# Side-chain swaps in a minibinder against a DUF1330 protein

The target was a DUF1330 domain-containing protein from Cytophagales, possibly a single domain of it: MPPTQVYYTLLVYIREGQESIYQDYENKVLPLLPKYKGKLELRLKNSITSPNHPDEIHVVSFPTIADFEAYRNDPKRLSLARLFEASVAKAVLIQGIKVDSESSG

The starting design was an 87-residue minibinder: MRLPPYIEFVVLTDDGKVAVYYRFENEWEWASYNAREEDGNIYVKLYDGSELKIKRDGNKYTAYDSNGKELVLYLPDEADDFYYAFI

The site centred on the target strand from A89 to Q95, which paired with the binder's third strand through backbone hydrogen bonds. Nearby lay the target's strand residues Y8 and L10, its loop residue R15, and a helical surface including R77, R82, F84 and E85. All structures and outcomes described here were computed, and none was measured.

## Step 1. W30Q and A31Y

Both swaps fell in the binder's third strand. W30 had packed against target F84, V88, A89 and K90 and paired with the A91 backbone, while A31 only grazed A89 and K90. Predicted binding was essentially unchanged, and the pair was not kept. Q30 gave up the packing but added a hydrogen bond to the target's A91 backbone. Y31 rested on target K90, which lost its salt bridge to binder E29. Gains and losses may have cancelled.

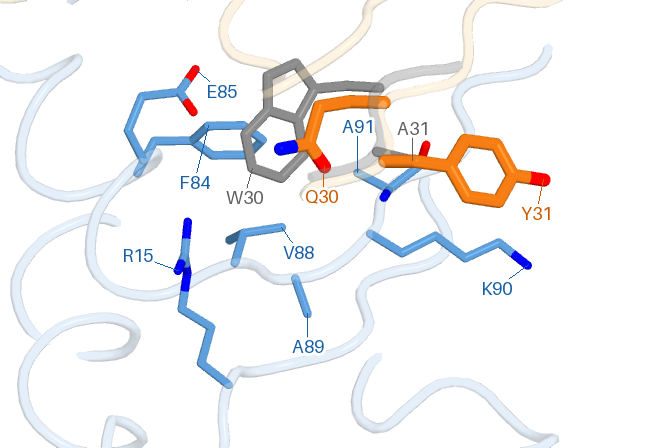
W30Q and A31Y near target F84, K90 and A91, with old side chains gray, new ones orange and target residues blue. These views use one predicted model apiece and draw its polar contacts as dashes; only those that persist from model to model count as bonds in the text.

## Step 2. D14I, A79L and F86I

In the binder's loops, D14 had formed a salt bridge with target R82, which A79 brushed. F86 had lain against target A91 and L93, with a backbone hydrogen bond to R77. The swaps were predicted to impair binding and were dropped. The complex could not be modelled reliably, so no single cause could be identified.

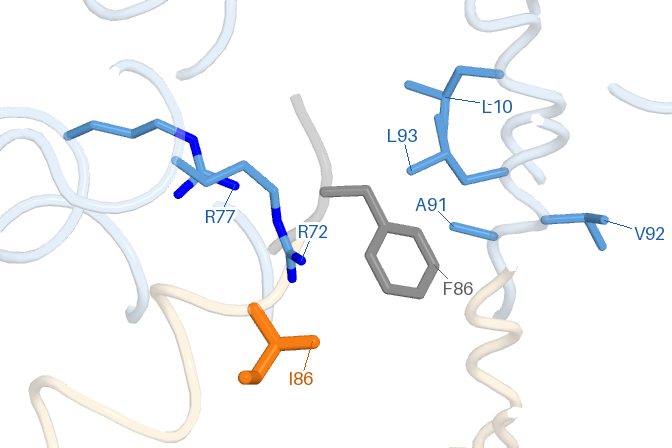
F86I overlaid on the earlier pose, near target L10, A91 and L93.

## Step 3. A85S

Binder loop residue A85 had made a backbone hydrogen bond to target R77. With serine, predicted affinity held level, and alanine stayed. S85 lacked that bond and only skimmed target R72, suggesting that the bond contributed little.

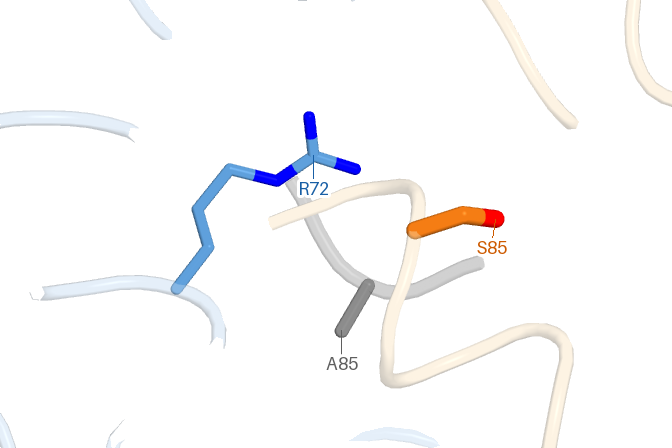
A85S near target R72, with the old binder overlaid on the new pose.

## Step 4. W30Y

This swap placed a smaller aromatic ring where binder W30 had met target F84 and V88 to K90. Predicted binding was stronger, and the variant became the best design so far. Y30 retained the A91 backbone pairing and the packing on target F84, V88 and K90. Elsewhere, binder W28 reached target Y8, and binder K17 settled against target R15. Tyrosine may have preserved the ring packing that glutamine lacked while letting its neighbours fit more closely.

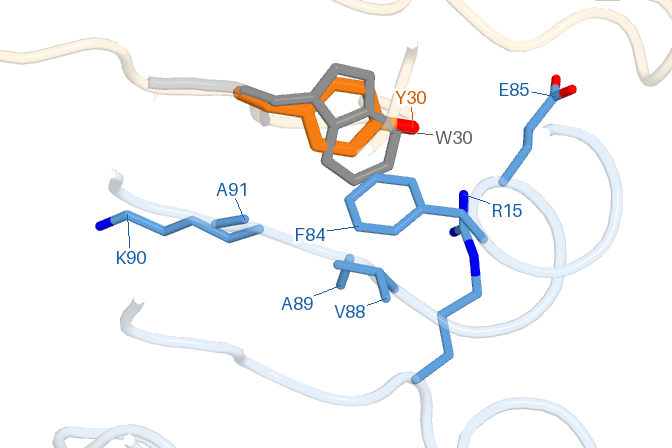
W30Y beside target F84, V88, K90 and A91.

## Step 5. Y83M

Binder loop residue Y83 had only fleeting contact with target R72, R77 and L78. The predicted effect of methionine was neutral, and it was not adopted. M83 packed against target E85, apparently too peripheral a contact to matter.

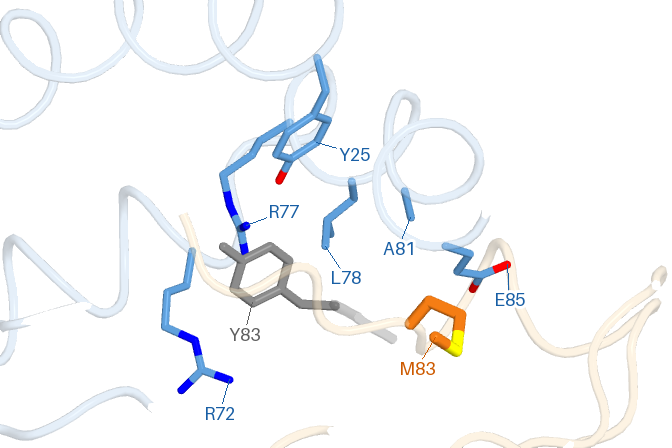
Y83M near target R72, R77, L78 and E85.

## Step 6. E27D, Y30N and Y84F

On the binder's third strand, E27 had leaned on target V92 and I94, and Y30 on F84, V88 and K90. Binder loop residue Y84 had no lasting partner. This variant was a much poorer predicted binder and was discarded. No dependable binding arrangement emerged. Shortening two packing side chains at once may have uncovered too much nonpolar surface, although the three swaps were not separated.

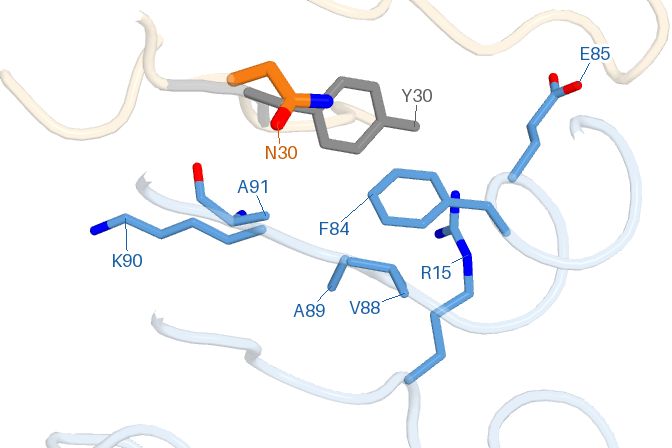
Y30N overlaid on the earlier pose, near target F84, V88 and K90.

## Step 7. E29F

Binder E29, midway along the pairing strand, had rested against target V92. With phenylalanine, predicted affinity decreased sharply, so glutamate remained. The model found no convincing placement for the binder. A ring might seem to suit a valine neighbour, and the contacts did not explain the loss, though its bulk may have been hard to accommodate.

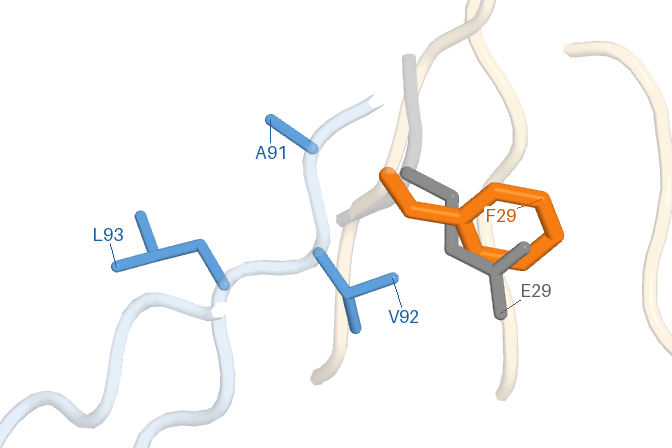
E29F overlaid on the earlier pose, beside target A91, V92 and L93.

## Step 8. W28P

Binder W28 had packed against target Y8, L93 and Q95 and paired with the L93 backbone. Proline was predicted to impair binding severely and was rejected. No trustworthy complex was obtained. Proline has no backbone amide hydrogen to donate and fits poorly in strands, so it probably disrupted the pairing as well as removing a large packing surface.

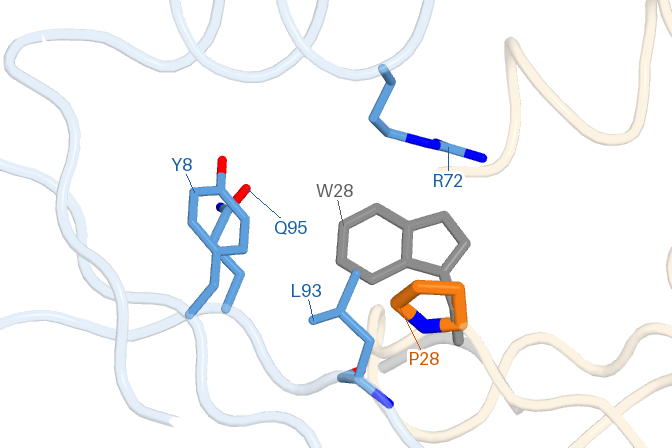
W28P overlaid on the earlier pose, near target Y8, L93 and Q95.

## Step 9. S32W and F86K

Binder strand residue S32 had hydrogen-bonded to target R15 and paired with A89, while binder F86 had covered target L10, A91 and L93. Predicted binding was far weaker, and neither swap was retained. W32 kept the pairing and spread over target R15, E85, V88 and A89, but binder Y30 lost its packing on V88 and K90. K86 left the nonpolar patch, making only a backbone hydrogen bond to target R72. Crowding by tryptophan, the loss of phenylalanine, or both could have been responsible.

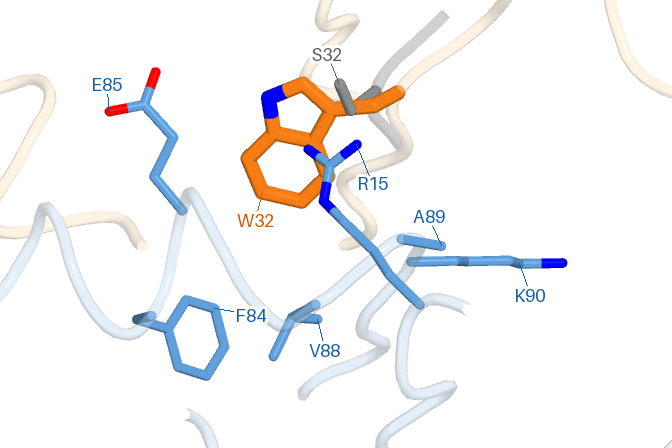
S32W near target R15, E85, V88 and A89.

## Step 10. K17R and E27I

K17, in the binder's second strand, had lain against target R15 despite their like charges. Binder E27 had contacted target V92 and I94. The predicted effect was positive, making this the best design so far. R17 behaved much like the lysine, I27 packed on I94 alone, and binder S32 lost its hydrogen bond to R15. Isoleucine favors strands and plausibly suited a nonpolar partner better than glutamate, but neither swap was tried alone.

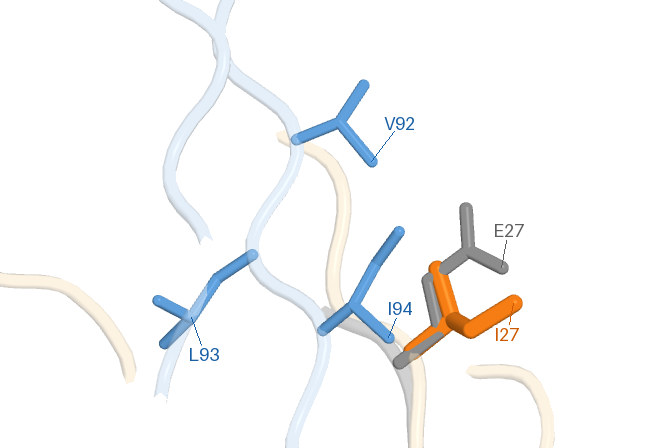
E27I beside target V92, L93 and I94.

## Step 11. A19S, F24S and I87L

Neither A19 in the binder's second strand nor F24 in the following loop had touched the target consistently. The binder's terminal I87 had packed on target V60 and Y71. Predicted affinity increased, and all three swaps were carried forward. S19 and binder Y21 now hydrogen-bonded to target E85, while S24 made no regular contact. L87 nestled against target L10, Y71 and L93, and binder W28 gained target Y8 and F68. Both the hydroxyl bonds and the rearranged nonpolar packing may have helped.

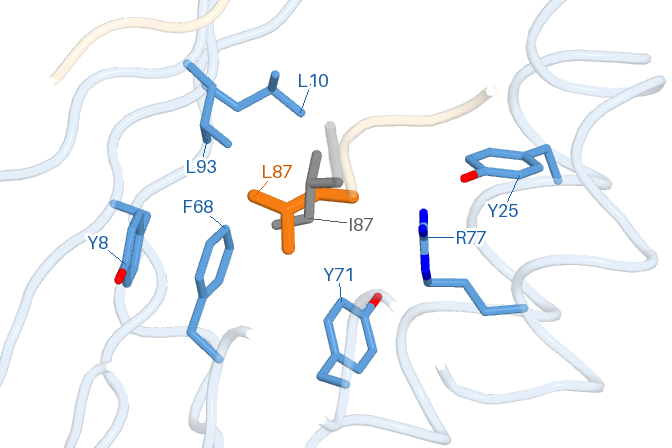
I87L among target L10, F68, Y71 and L93.

## Step 12. N26D, F82L and Y84W

Binder loop residue N26 had hydrogen-bonded to the target's Q95 backbone through both its main chain and its side chain. Binder F82 and Y84 had no persistent target contacts. The result was a poorer predicted binder and was set aside. D26 kept only the main-chain bond, L82 remained uninvolved, and W84 packed on target R72 and L78. Aspartate cannot donate a side-chain hydrogen bond as asparagine does, which may have contributed, though the other swaps could not be excluded.

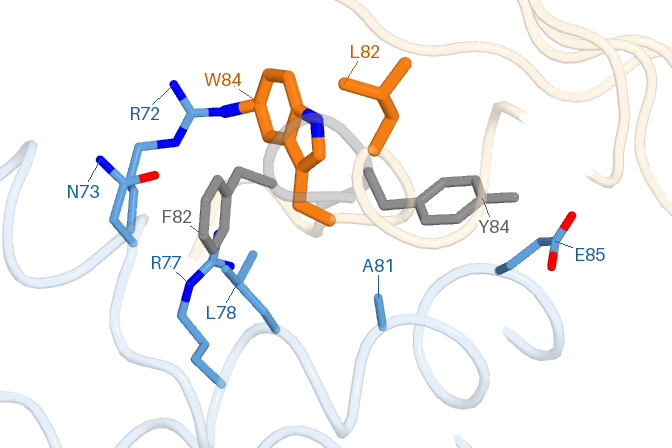
Y84W and F82L near target R72, R77 and L78.

## Step 13. D14S and D80G

Binder loop residues D14 and D80 had each formed a salt bridge with target R82. Predicted binding was about the same, and the aspartates stayed. Neither replacement engaged the target, so the bridges appeared dispensable, perhaps because water competes well for exposed charges.

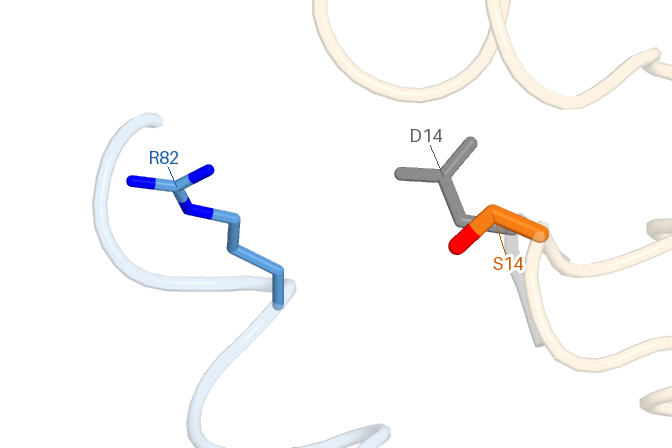
D14S near target R82.

## Step 14. L3P, P76E and F86M

In the binder's loops, L3 had no regular target contact, and P76 had made a backbone hydrogen bond to target R82. F86 had covered target L10 and A91 to L93, with a backbone bond to R77. Predicted affinity hardly moved, and the swaps were not kept. P3 stayed uninvolved, while E76 preserved its bond and added packing on R82. M86 retained the R77 bond and packed on target F84 and A91, suggesting that a flexible nonpolar side chain could serve here.

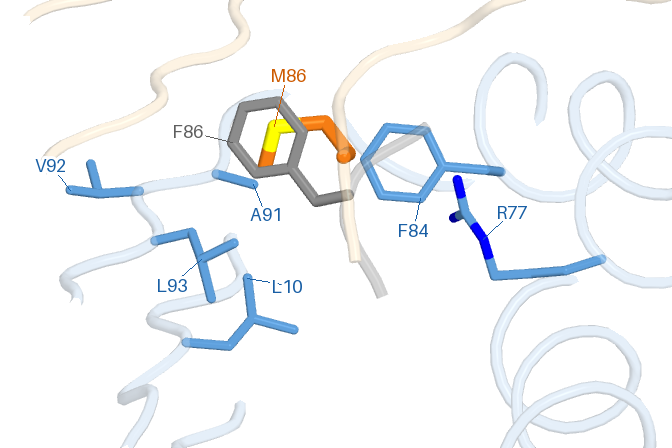
F86M near target R77, F84, A91 and L93.

## Step 15. P76R

Arginine next replaced binder P76, whose backbone had bonded to target R82. The predicted effect was negligible, so proline remained. R76 traded that bond for packing on R82 and a salt bridge with target E85, apparently an even exchange.

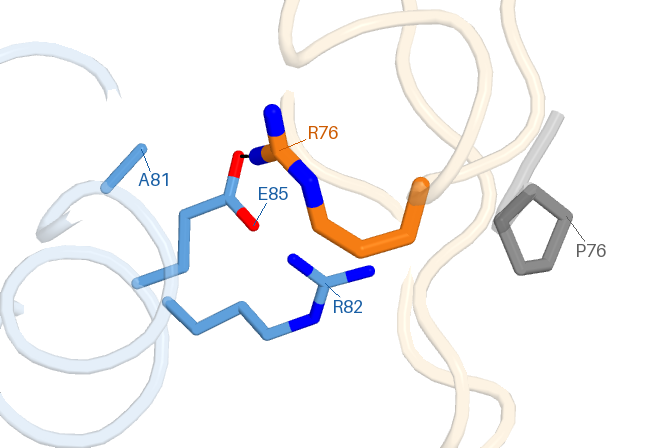
P76R near target A81, R82 and E85.

## Step 16. D14E

This swap lengthened the binder side chain that had been salt-bridged to target R82. It was predicted to leave binding much as before and was not adopted. E14 kept the bridge, consistent with a position that demanded little.

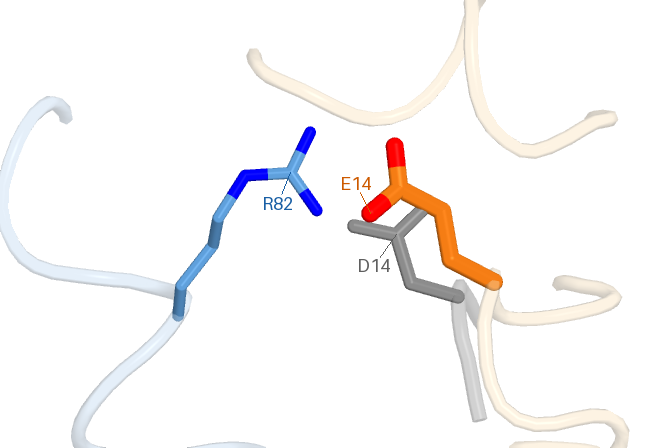
D14E beside target R82.

## The final design and what the target favors

The best design overall came from step 11 and carried K17R, A19S, F24S, E27I, W30Y and I87L: MRLPPYIEFVVLTDDGRVSVYYRSENIWEYASYNAREEDGNIYVKLYDGSELKIKRDGNKYTAYDSNGKELVLYLPDEADDFYYAFL

Its predicted binding was far stronger than that of the starting design, and its interface was modelled with confidence.

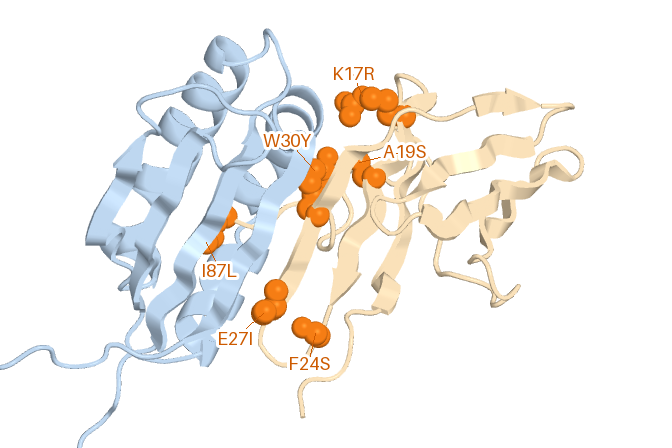
The final complex, with the target pale blue, the binder pale orange and side chains differing from the start as orange spheres.

The predictions favored an unbroken strand pairing between binder positions 26, 28, 30 and 32 and target Q95, L93, A91 and A89. Along it, the best design placed asparagine at 26, tryptophan at 28 against target Y8, F68 and L93, and a small serine at 32. Tyrosine at 30, over target F84 and V88, was the only gain traced to a single swap. Other favored features were judged only in combination: isoleucine at 27 against target I94, nonpolar residues at 86 and 87 over target L10 and L93, and hydroxyls at 19 and 21 facing target E85.

The predictions argued most clearly against proline at binder position 28 and phenylalanine at 29. They also disfavored the combinations containing short polar residues at 27 and 30, tryptophan at 32 with lysine at 86, isoleucine at 14 and 86, or aspartate at 26. Removing the salt bridges to target R82 or adding one to E85 made little predicted difference, suggesting that strand pairing and well-fitted packing carried this interface.